Mutating a nanobody against a Strongyloides transthyretin-like protein

The chemical problem at this site was that greasy side chains, charges of both signs and exposed backbone lay close together on a surface of strands and loops. A binder had to cover the hydrophobic parts while giving partners to the polar groups it buried. The target was a Strongyloides protein annotated as containing transthyretin-like and immunoglobulin-like fold domains, and the sequence used may be just one domain. All structures and binding effects here came from computer modelling, and none were measured.

Target sequence: MFISSNILPITYGLFFRHVQSVSVQGYLKCNDKPATDITVKLYDKDTFTFDDLMAKGKTDSNGYFKLSGSEKEMTKIDPELVIHNSCGSKLGKFSMKRIKVTIPKSYITNGPIPSKVFDIGTMELAGKIKT

Starting nanobody: EVQLVESGGGLVQAGGSLRLSCVASGITISGRNMAWYRQPPGNERDWVATITPENTVYADSVKGRFTVSRDNAKNTLYLQMNSLEPEDTATYYCWDTKASIWGQGTLVTVSS

Predicted starting complex, target first:
Amino acid sequence: MFISSNILPITYGLFFRHVQSVSVQGYLKCNDKPATDITVKLYDKDTFTFDDLMAKGKTDSNGYFKLSGSEKEMTKIDPELVIHNSCGSKLGKFSMKRIKVTIPKSYITNGPIPSKVFDIGTMELAGKIKT
Amino acid sequence: EVQLVESGGGLVQAGGSLRLSCVASGITISGRNMAWYRQPPGNERDWVATITPENTVYADSVKGRFTVSRDNAKNTLYLQMNSLEPEDTATYYCWDTKASIWGQGTLVTVSS
């Protein structure tokens, strides 16, 4: 006589990892001119593990960027835009200036394709303003 | 002529609050992208917050403590600063992103 133990998968929405997505855009200036070739990254911040890179890109010739990324997680992602501010960097100097922007959780889409884009507007990266 | 005039700066103890004002003339601020920047003593100017028609956007260092708003009837942009820390000591500037015009700044000093 065999005793068969069927383990029923008990599936609740709280226990499943699900795909979440986010998109962010904006324009960057360097001394009132388009800040081209500026590296921008989109992270999912995690309290207990490494931050996860969801997307990476660079600003175009107009200083425009748009990043979209997704992550499969059990809990709501914590998306953060990081701008690697190289405006005014001199040859042979490594600038580690980074601008961090938290993306509101209301901009997170449940699914692989973002339903809305968080627009940061236009940002001037120069630390010194010349008149 | 477009002008932006900041006011409301002063000396405040850590944990305190201030509200900065930026009165605009020569433009209508309603629906415009406007921003706040700050320049700590001896340091470069840093972005603080942006207001667009759809969003308010904050640097992580001020999120939850600072709030940007506007009063269209007074053509005035506000920065409400709460839970102030000594690291918030700076000259604060408003900025109109489209005309790329800066104000003269207002000094905020936060003492411990």

Numbering runs sequentially along each chain, without an antibody scheme. Every mutation was on the binder, and each variant was built on the best design so far and compared with it.

At the start, framework W47 rested against target I99, V101 and M123, while R45 and W102 touched target I129. CDR2 faced the target's F118–G121 loop, and CDR3 lay by target K29, D32, T122 and E124.

1. Here was the takeaway for T52Y and N55H: predicted binding improved. In CDR2, T52 had only grazed the target, whereas the tyrosine lay against target F118 and I120 and hydrogen bonded to the I120 backbone. H55 gave up the asparagine's hydrogen bonds to target Y107 and the D119 backbone but touched P104, Y107 and F118. Covering this hydrophobic patch with rings may have helped, though the pose also shifted, bringing binder Y93 to target I129 and binder S100 to target K29. Both mutations were carried forward.

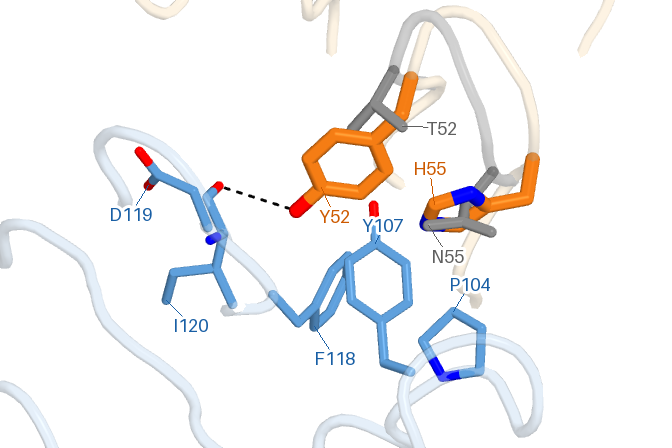
T52Y and N55H by target P104, Y107, F118, D119 and I120, with the old binder laid onto the new pose (old side chains gray, new ones orange, target residues blue). Throughout, dashed lines are the polar contacts of just the one model drawn; the discussion ignores those that don't recur across predictions.

2. The binder bearing Y52N, T97P and S100T was predicted to stick far worse than the best design so far. It lost the ring that had covered target F118 and I120, and proline removed a backbone NH from CDR3. No reliable binding arrangement emerged, so the new contacts were unknown.

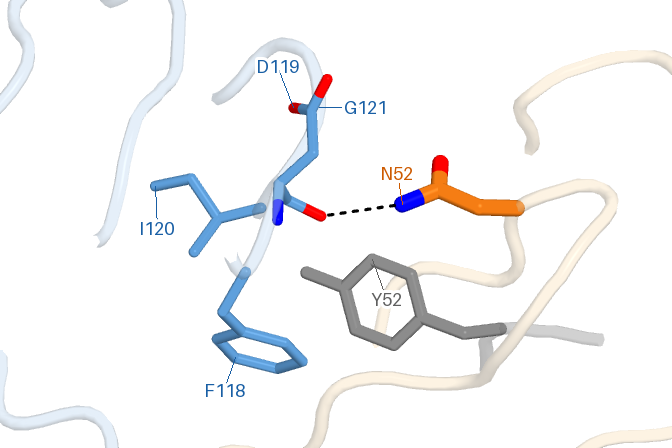
Y52N near target F118, D119, I120 and G121.

3. In silico, the Y52V, H55I and S100K variant's affinity declined steeply. Valine and isoleucine kept CDR2 hydrophobic but had no polar side-chain groups, and lysine put a positive charge where serine had hydrogen bonded to target K29. Either could have hurt, but the model could not place the binder with confidence.

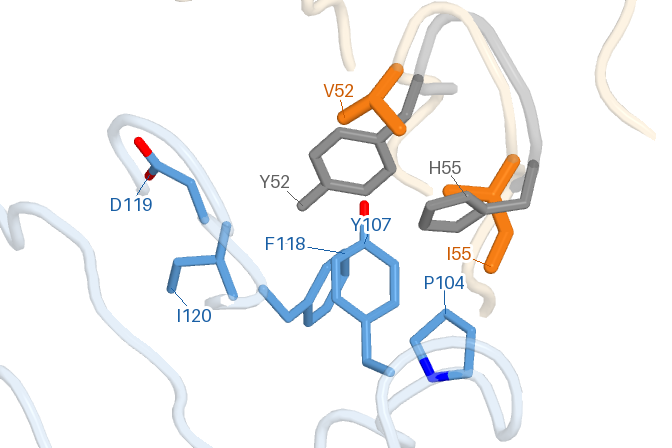
Y52V and H55I near target P104, Y107, F118, D119 and I120, with the variant laid onto the earlier design's pose.

4. In this binder, N33I with Y52N sharply reduced predicted binding. In CDR1, I33 settled against target G121, which the asparagine had only brushed. N52 hydrogen bonded to the target D119 backbone but lost the tyrosine's contacts with F118 and I120, and the pose shifted. The new contacts apparently did not make up for the old ones.

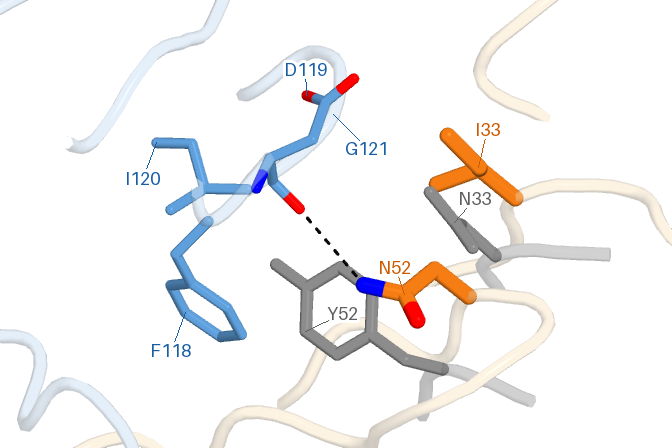
N33I and Y52N by target F118, D119, I120 and G121.

5. Y52F and T97D on the binder sent computed binding far down. Phenylalanine kept the contacts with target F118 and I120 but lost the hydrogen bond to the I120 backbone. D97 turned a marginal contact with target T122 into hydrogen bonds to both its side chain and backbone. Those contacts alone did not explain so large a drop, though stripping water from a carboxylate could have been costly.

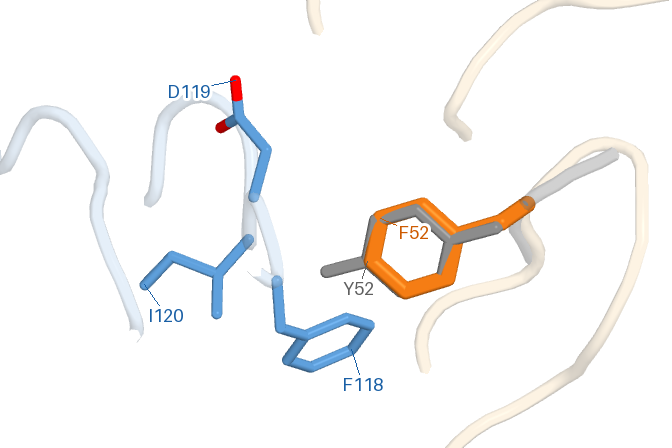
Y52F beside target F118, D119 and I120.

6. N33S and Y52R left the binder's predicted hold much looser. Serine shortened a side chain that had hardly reached target G121, and arginine brought a flexible, charged group to the hydrophobic F118 and I120 patch. That mismatch was a plausible cause, but there was no trustworthy complex to check it against.

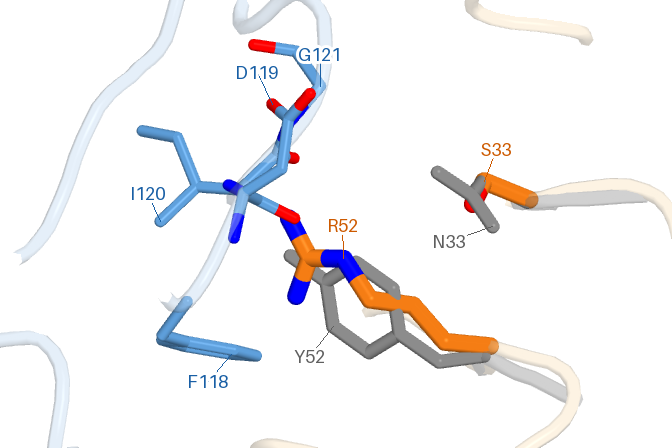
N33S and Y52R near target F118, D119, I120 and G121, with the variant laid onto the earlier design's pose.

7. For Y52H, V57Y and S100K, the takeaway was that predicted binding deteriorated badly. Histidine offered target F118 and I120 a smaller, more polar ring, while tyrosine added bulk in CDR2 where V57 had touched target V101. Lysine again replaced the partner of target K29. The docking was too uncertain to separate these effects.

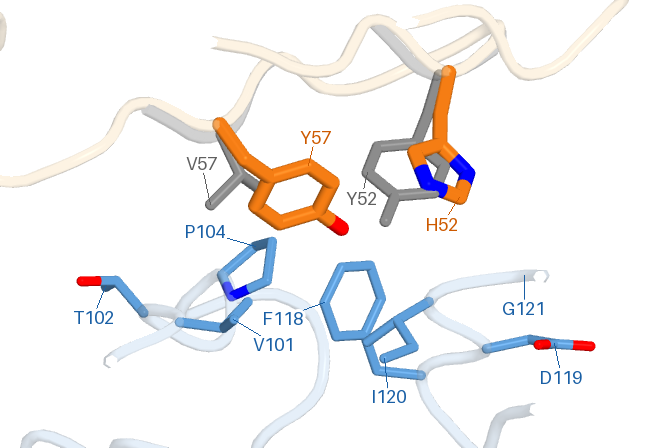
Y52H and V57Y near target V101, T102, P104 and the F118–G121 loop, with the variant laid onto the earlier design's pose.

8. Bearing Y52P, W95F and S100T, the binder was expected to stick much less well. P52 only skimmed target I120 and G121. In CDR3, tryptophan had spanned target T122, M123 and E124, but F95 reached only E124. T100 hydrogen bonded to target D32 in place of K29. Lost surface coverage may have outweighed the gains, which included a hydrogen bond from binder N33 to the target T122 backbone.

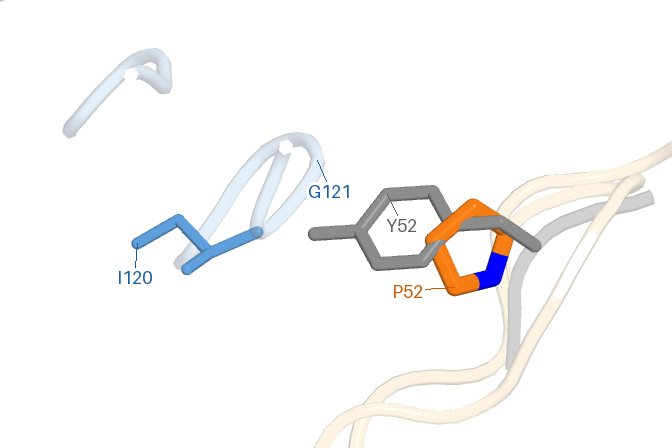
Y52P by target I120 and G121, with the old binder laid onto the new pose.

9. With T97V and S100D, in silico affinity fell far below that of the best design so far. Valine replaced a hydroxyl with a methyl near target T122, and aspartate replaced the serine bonded to target K29, in a region that also held the acidic target D32. The model found no convincing pose, and neither mutation could be blamed individually.

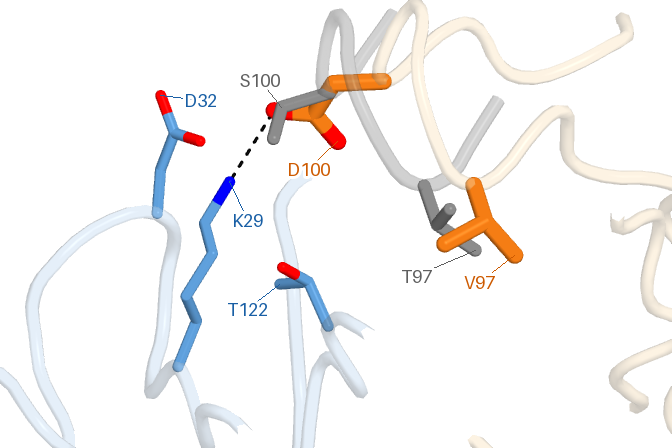
T97V and S100D near target K29, D32 and T122.

10. In this binder, Y52S, H55R and W95T greatly reduced modelled binding. Together they removed the rings that had covered target F118 and I120, P104 and Y107, and the T122–E124 strand. Giving up that much surface at once probably mattered, although the new contacts could not be established.

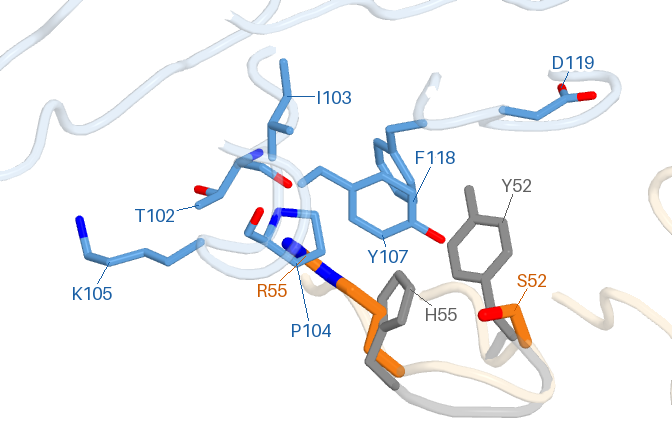
Y52S and H55R near target T102–K105, Y107, F118 and D119, with the variant laid onto the earlier design's pose.

11. Y52R and S100P on the binder took predicted binding a long way down. Arginine again replaced the ring against target F118 and I120, while proline removed the hydroxyl available to target K29 and restricted the CDR3 backbone. As with the earlier Y52R variant, the binder's placement was unresolved.

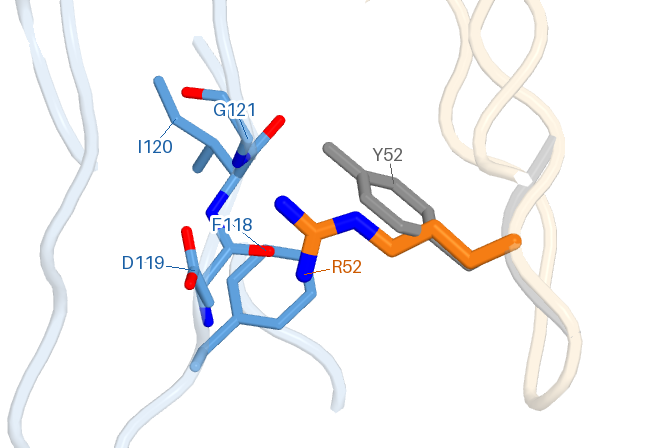
Y52R near target F118, D119, I120 and G121, with the variant laid onto the earlier design's pose.

12. N33Q, Y52T and S100D left the predicted hold tighter than in the best design so far. Glutamine, one methylene longer than asparagine, lay against target G121 and T122 and hydrogen bonded to the T122 backbone. D100 traded the serine's bond to target K29 for a salt bridge with target K130, despite sitting against the like-charged D32. The restored T52 only grazed target G121, so the tyrosine's contacts were dispensable in this combination. Binder R45 and H55 also gained hydrogen bonds to the backbones of target A126 and D119, respectively. This richer polar network may explain the gain, but no mutation was isolated, and all three were carried forward.

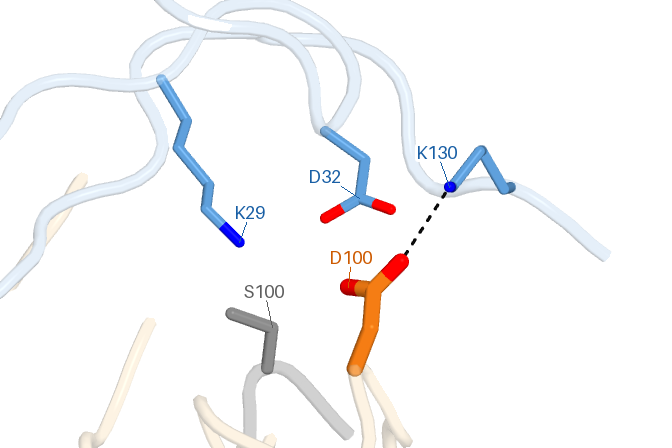
S100D by target K29, D32 and K130.

13. The takeaway for H55N and T97L was that computed binding improved. The restored N55 kept the histidine's hydrogen bonds to target Y107 and the D119 backbone and its contact with F118, though it leaned less on D119. Leucine rested against target T122, as threonine had by then, and binder D100 eased away from target D32. More nonpolar cover on T122 or less repulsion might have helped, but the contacts changed too little to say. Both mutations were kept.

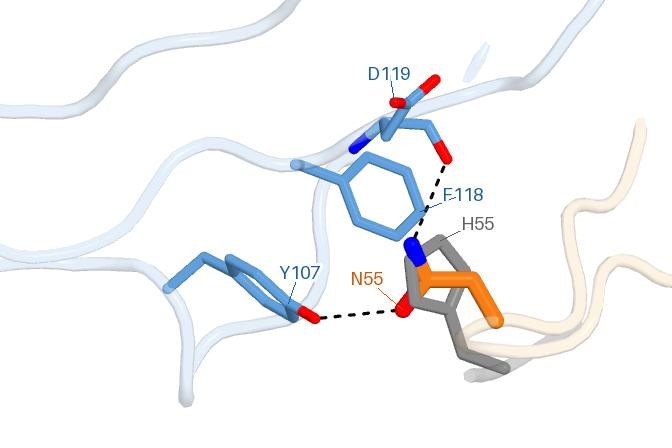
H55N beside target Y107, F118 and D119.

14. The binder bearing N55G and L97Y was predicted to stick far more weakly. Glycine removed the side chain that had bridged target Y107 and the D119 backbone, and tyrosine put a larger, stiffer group by target T122. Lost bonding or crowding could have been responsible, but no dependable structure came out.

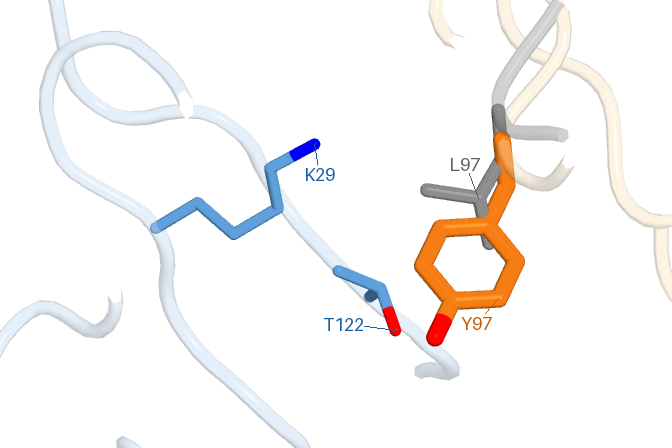
L97Y near target K29 and T122.

15. In silico, the Q33L and A59W variant's affinity dropped heavily. Leucine could not reproduce glutamine's side-chain hydrogen bonding at the target T122 backbone. At the end of CDR2, tryptophan replaced a small residue that had just reached target K100 and may not have fitted there. The pose was too doubtful to confirm either idea.

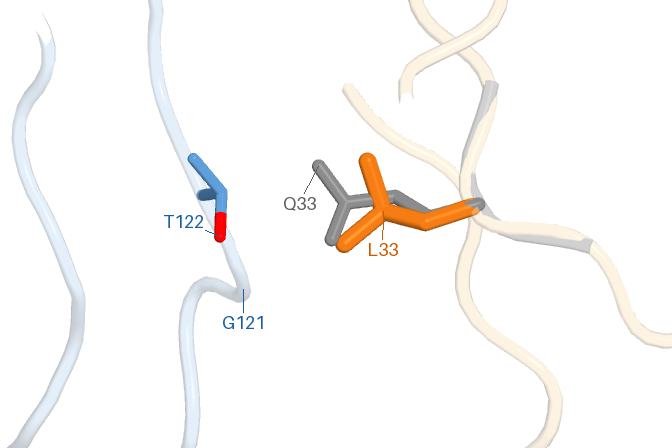
Q33L near target G121 and T122, with the variant laid onto the earlier design's pose.

16. In this binder, T50S, L97I and D100P cut predicted binding severely. Serine trimmed a CDR2 residue in faint contact with target I120, and isoleucine changed the branching next to target T122. Proline removed the charge near target D32 but constrained CDR3, so any relief from repulsion was evidently not enough. The model gave no firm placement.

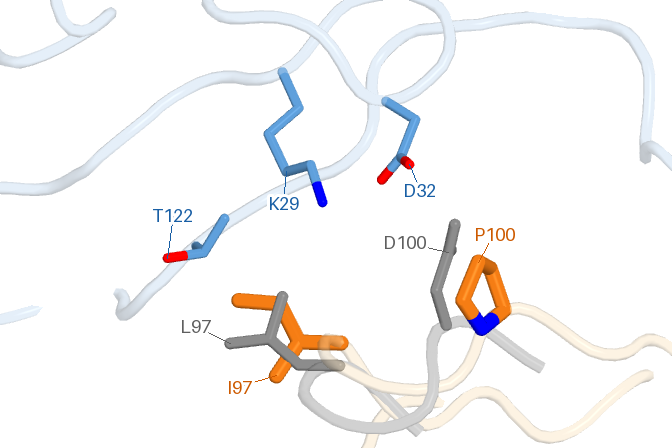
L97I and D100P near target K29, D32 and T122, with the variant laid onto the earlier design's pose.

17. Q33M, N55G and L97V on the binder pushed expected binding far down. Methionine kept roughly glutamine's length without its amide, glycine dropped the amide facing target Y107 and D119, and valine shortened the reach toward target T122. Losing both polar anchors was a reasonable suspect, though no credible complex was available to show it.

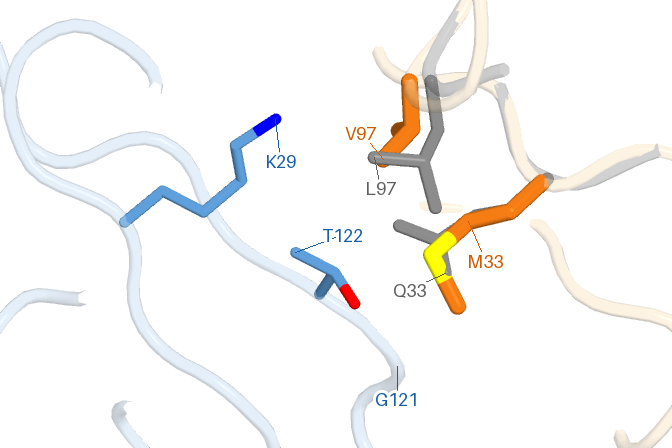
Q33M and L97V near target K29, G121 and T122, with the variant laid onto the earlier design's pose.

18. T52S and V57R left the modelled hold considerably looser. T52 had made little contact, whereas V57 had nestled against target F118 and I120. Arginine on that hydrophobic patch therefore seemed the likelier problem, but the mutations were not separated and the binder's position was uncertain.

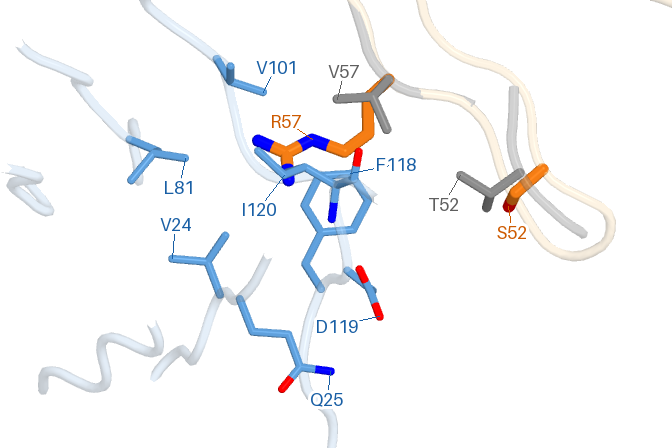
T52S and V57R near target V24, Q25, L81, V101, F118, D119 and I120, with the variant laid onto the earlier design's pose.

The best design overall was variant 13, predicted to bind far better than the start and modelled with a confident interface. With positions 52 and 55 back at their original residues, its net mutations were N33Q, T97L and S100D.

Final nanobody: EVQLVESGGGLVQAGGSLRLSCVASGITISGRQMAWYRQPPGNERDWVATITPENTVYADSVKGRFTVSRDNAKNTLYLQMNSLEPEDTATYYCWDLKADIWGQGTLVTVSS

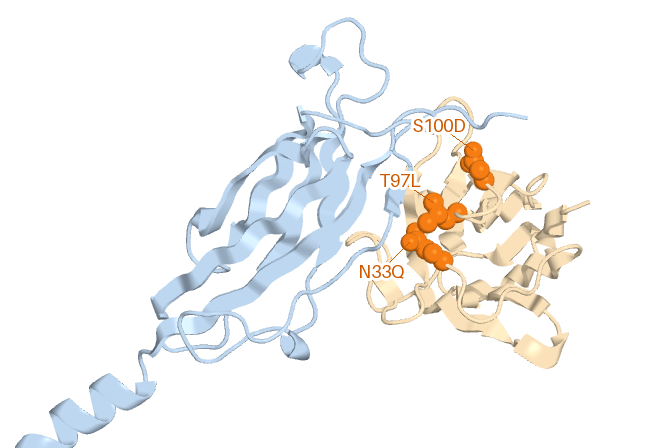
The whole final complex, with the target pale blue, the binder pale orange and side chains that differ from the start as orange spheres.

So what did this target want from a binder? The predictions favored a broad framework contact, although those positions were never mutated. W47 covered target I99, V101 and M123, and R45, Y93 and W102 gathered around target I129. Y37, R45 and D60 hydrogen bonded to target backbone, and D46 formed a salt bridge with target K97.

In the CDRs, the predictions favored polar side chains that could reach exposed backbone: glutamine at 33 for target T122, and asparagine at 55 for target D119 and the side chain of Y107. Histidine could make the same bonds at 55. Nonpolar cover came from V57 on target F118 and I120, W95 on target E124 and L97 on target T122. Position 52 depended on context, with both tyrosine and threonine appearing in improved designs. So did D100, which occurred in both a gain and a loss and, in the final model, remained near target D32 without its salt bridge to K130.

The predictions disfavored variants with arginine at 52, 55 or 57, lysine at 100, proline at 52 or in CDR3, glycine at 55, a nonpolar residue at 33, a smaller residue at 95, or much more bulk at 57 or 59. Every variant changed several positions, so these warnings applied most firmly to the combinations tried.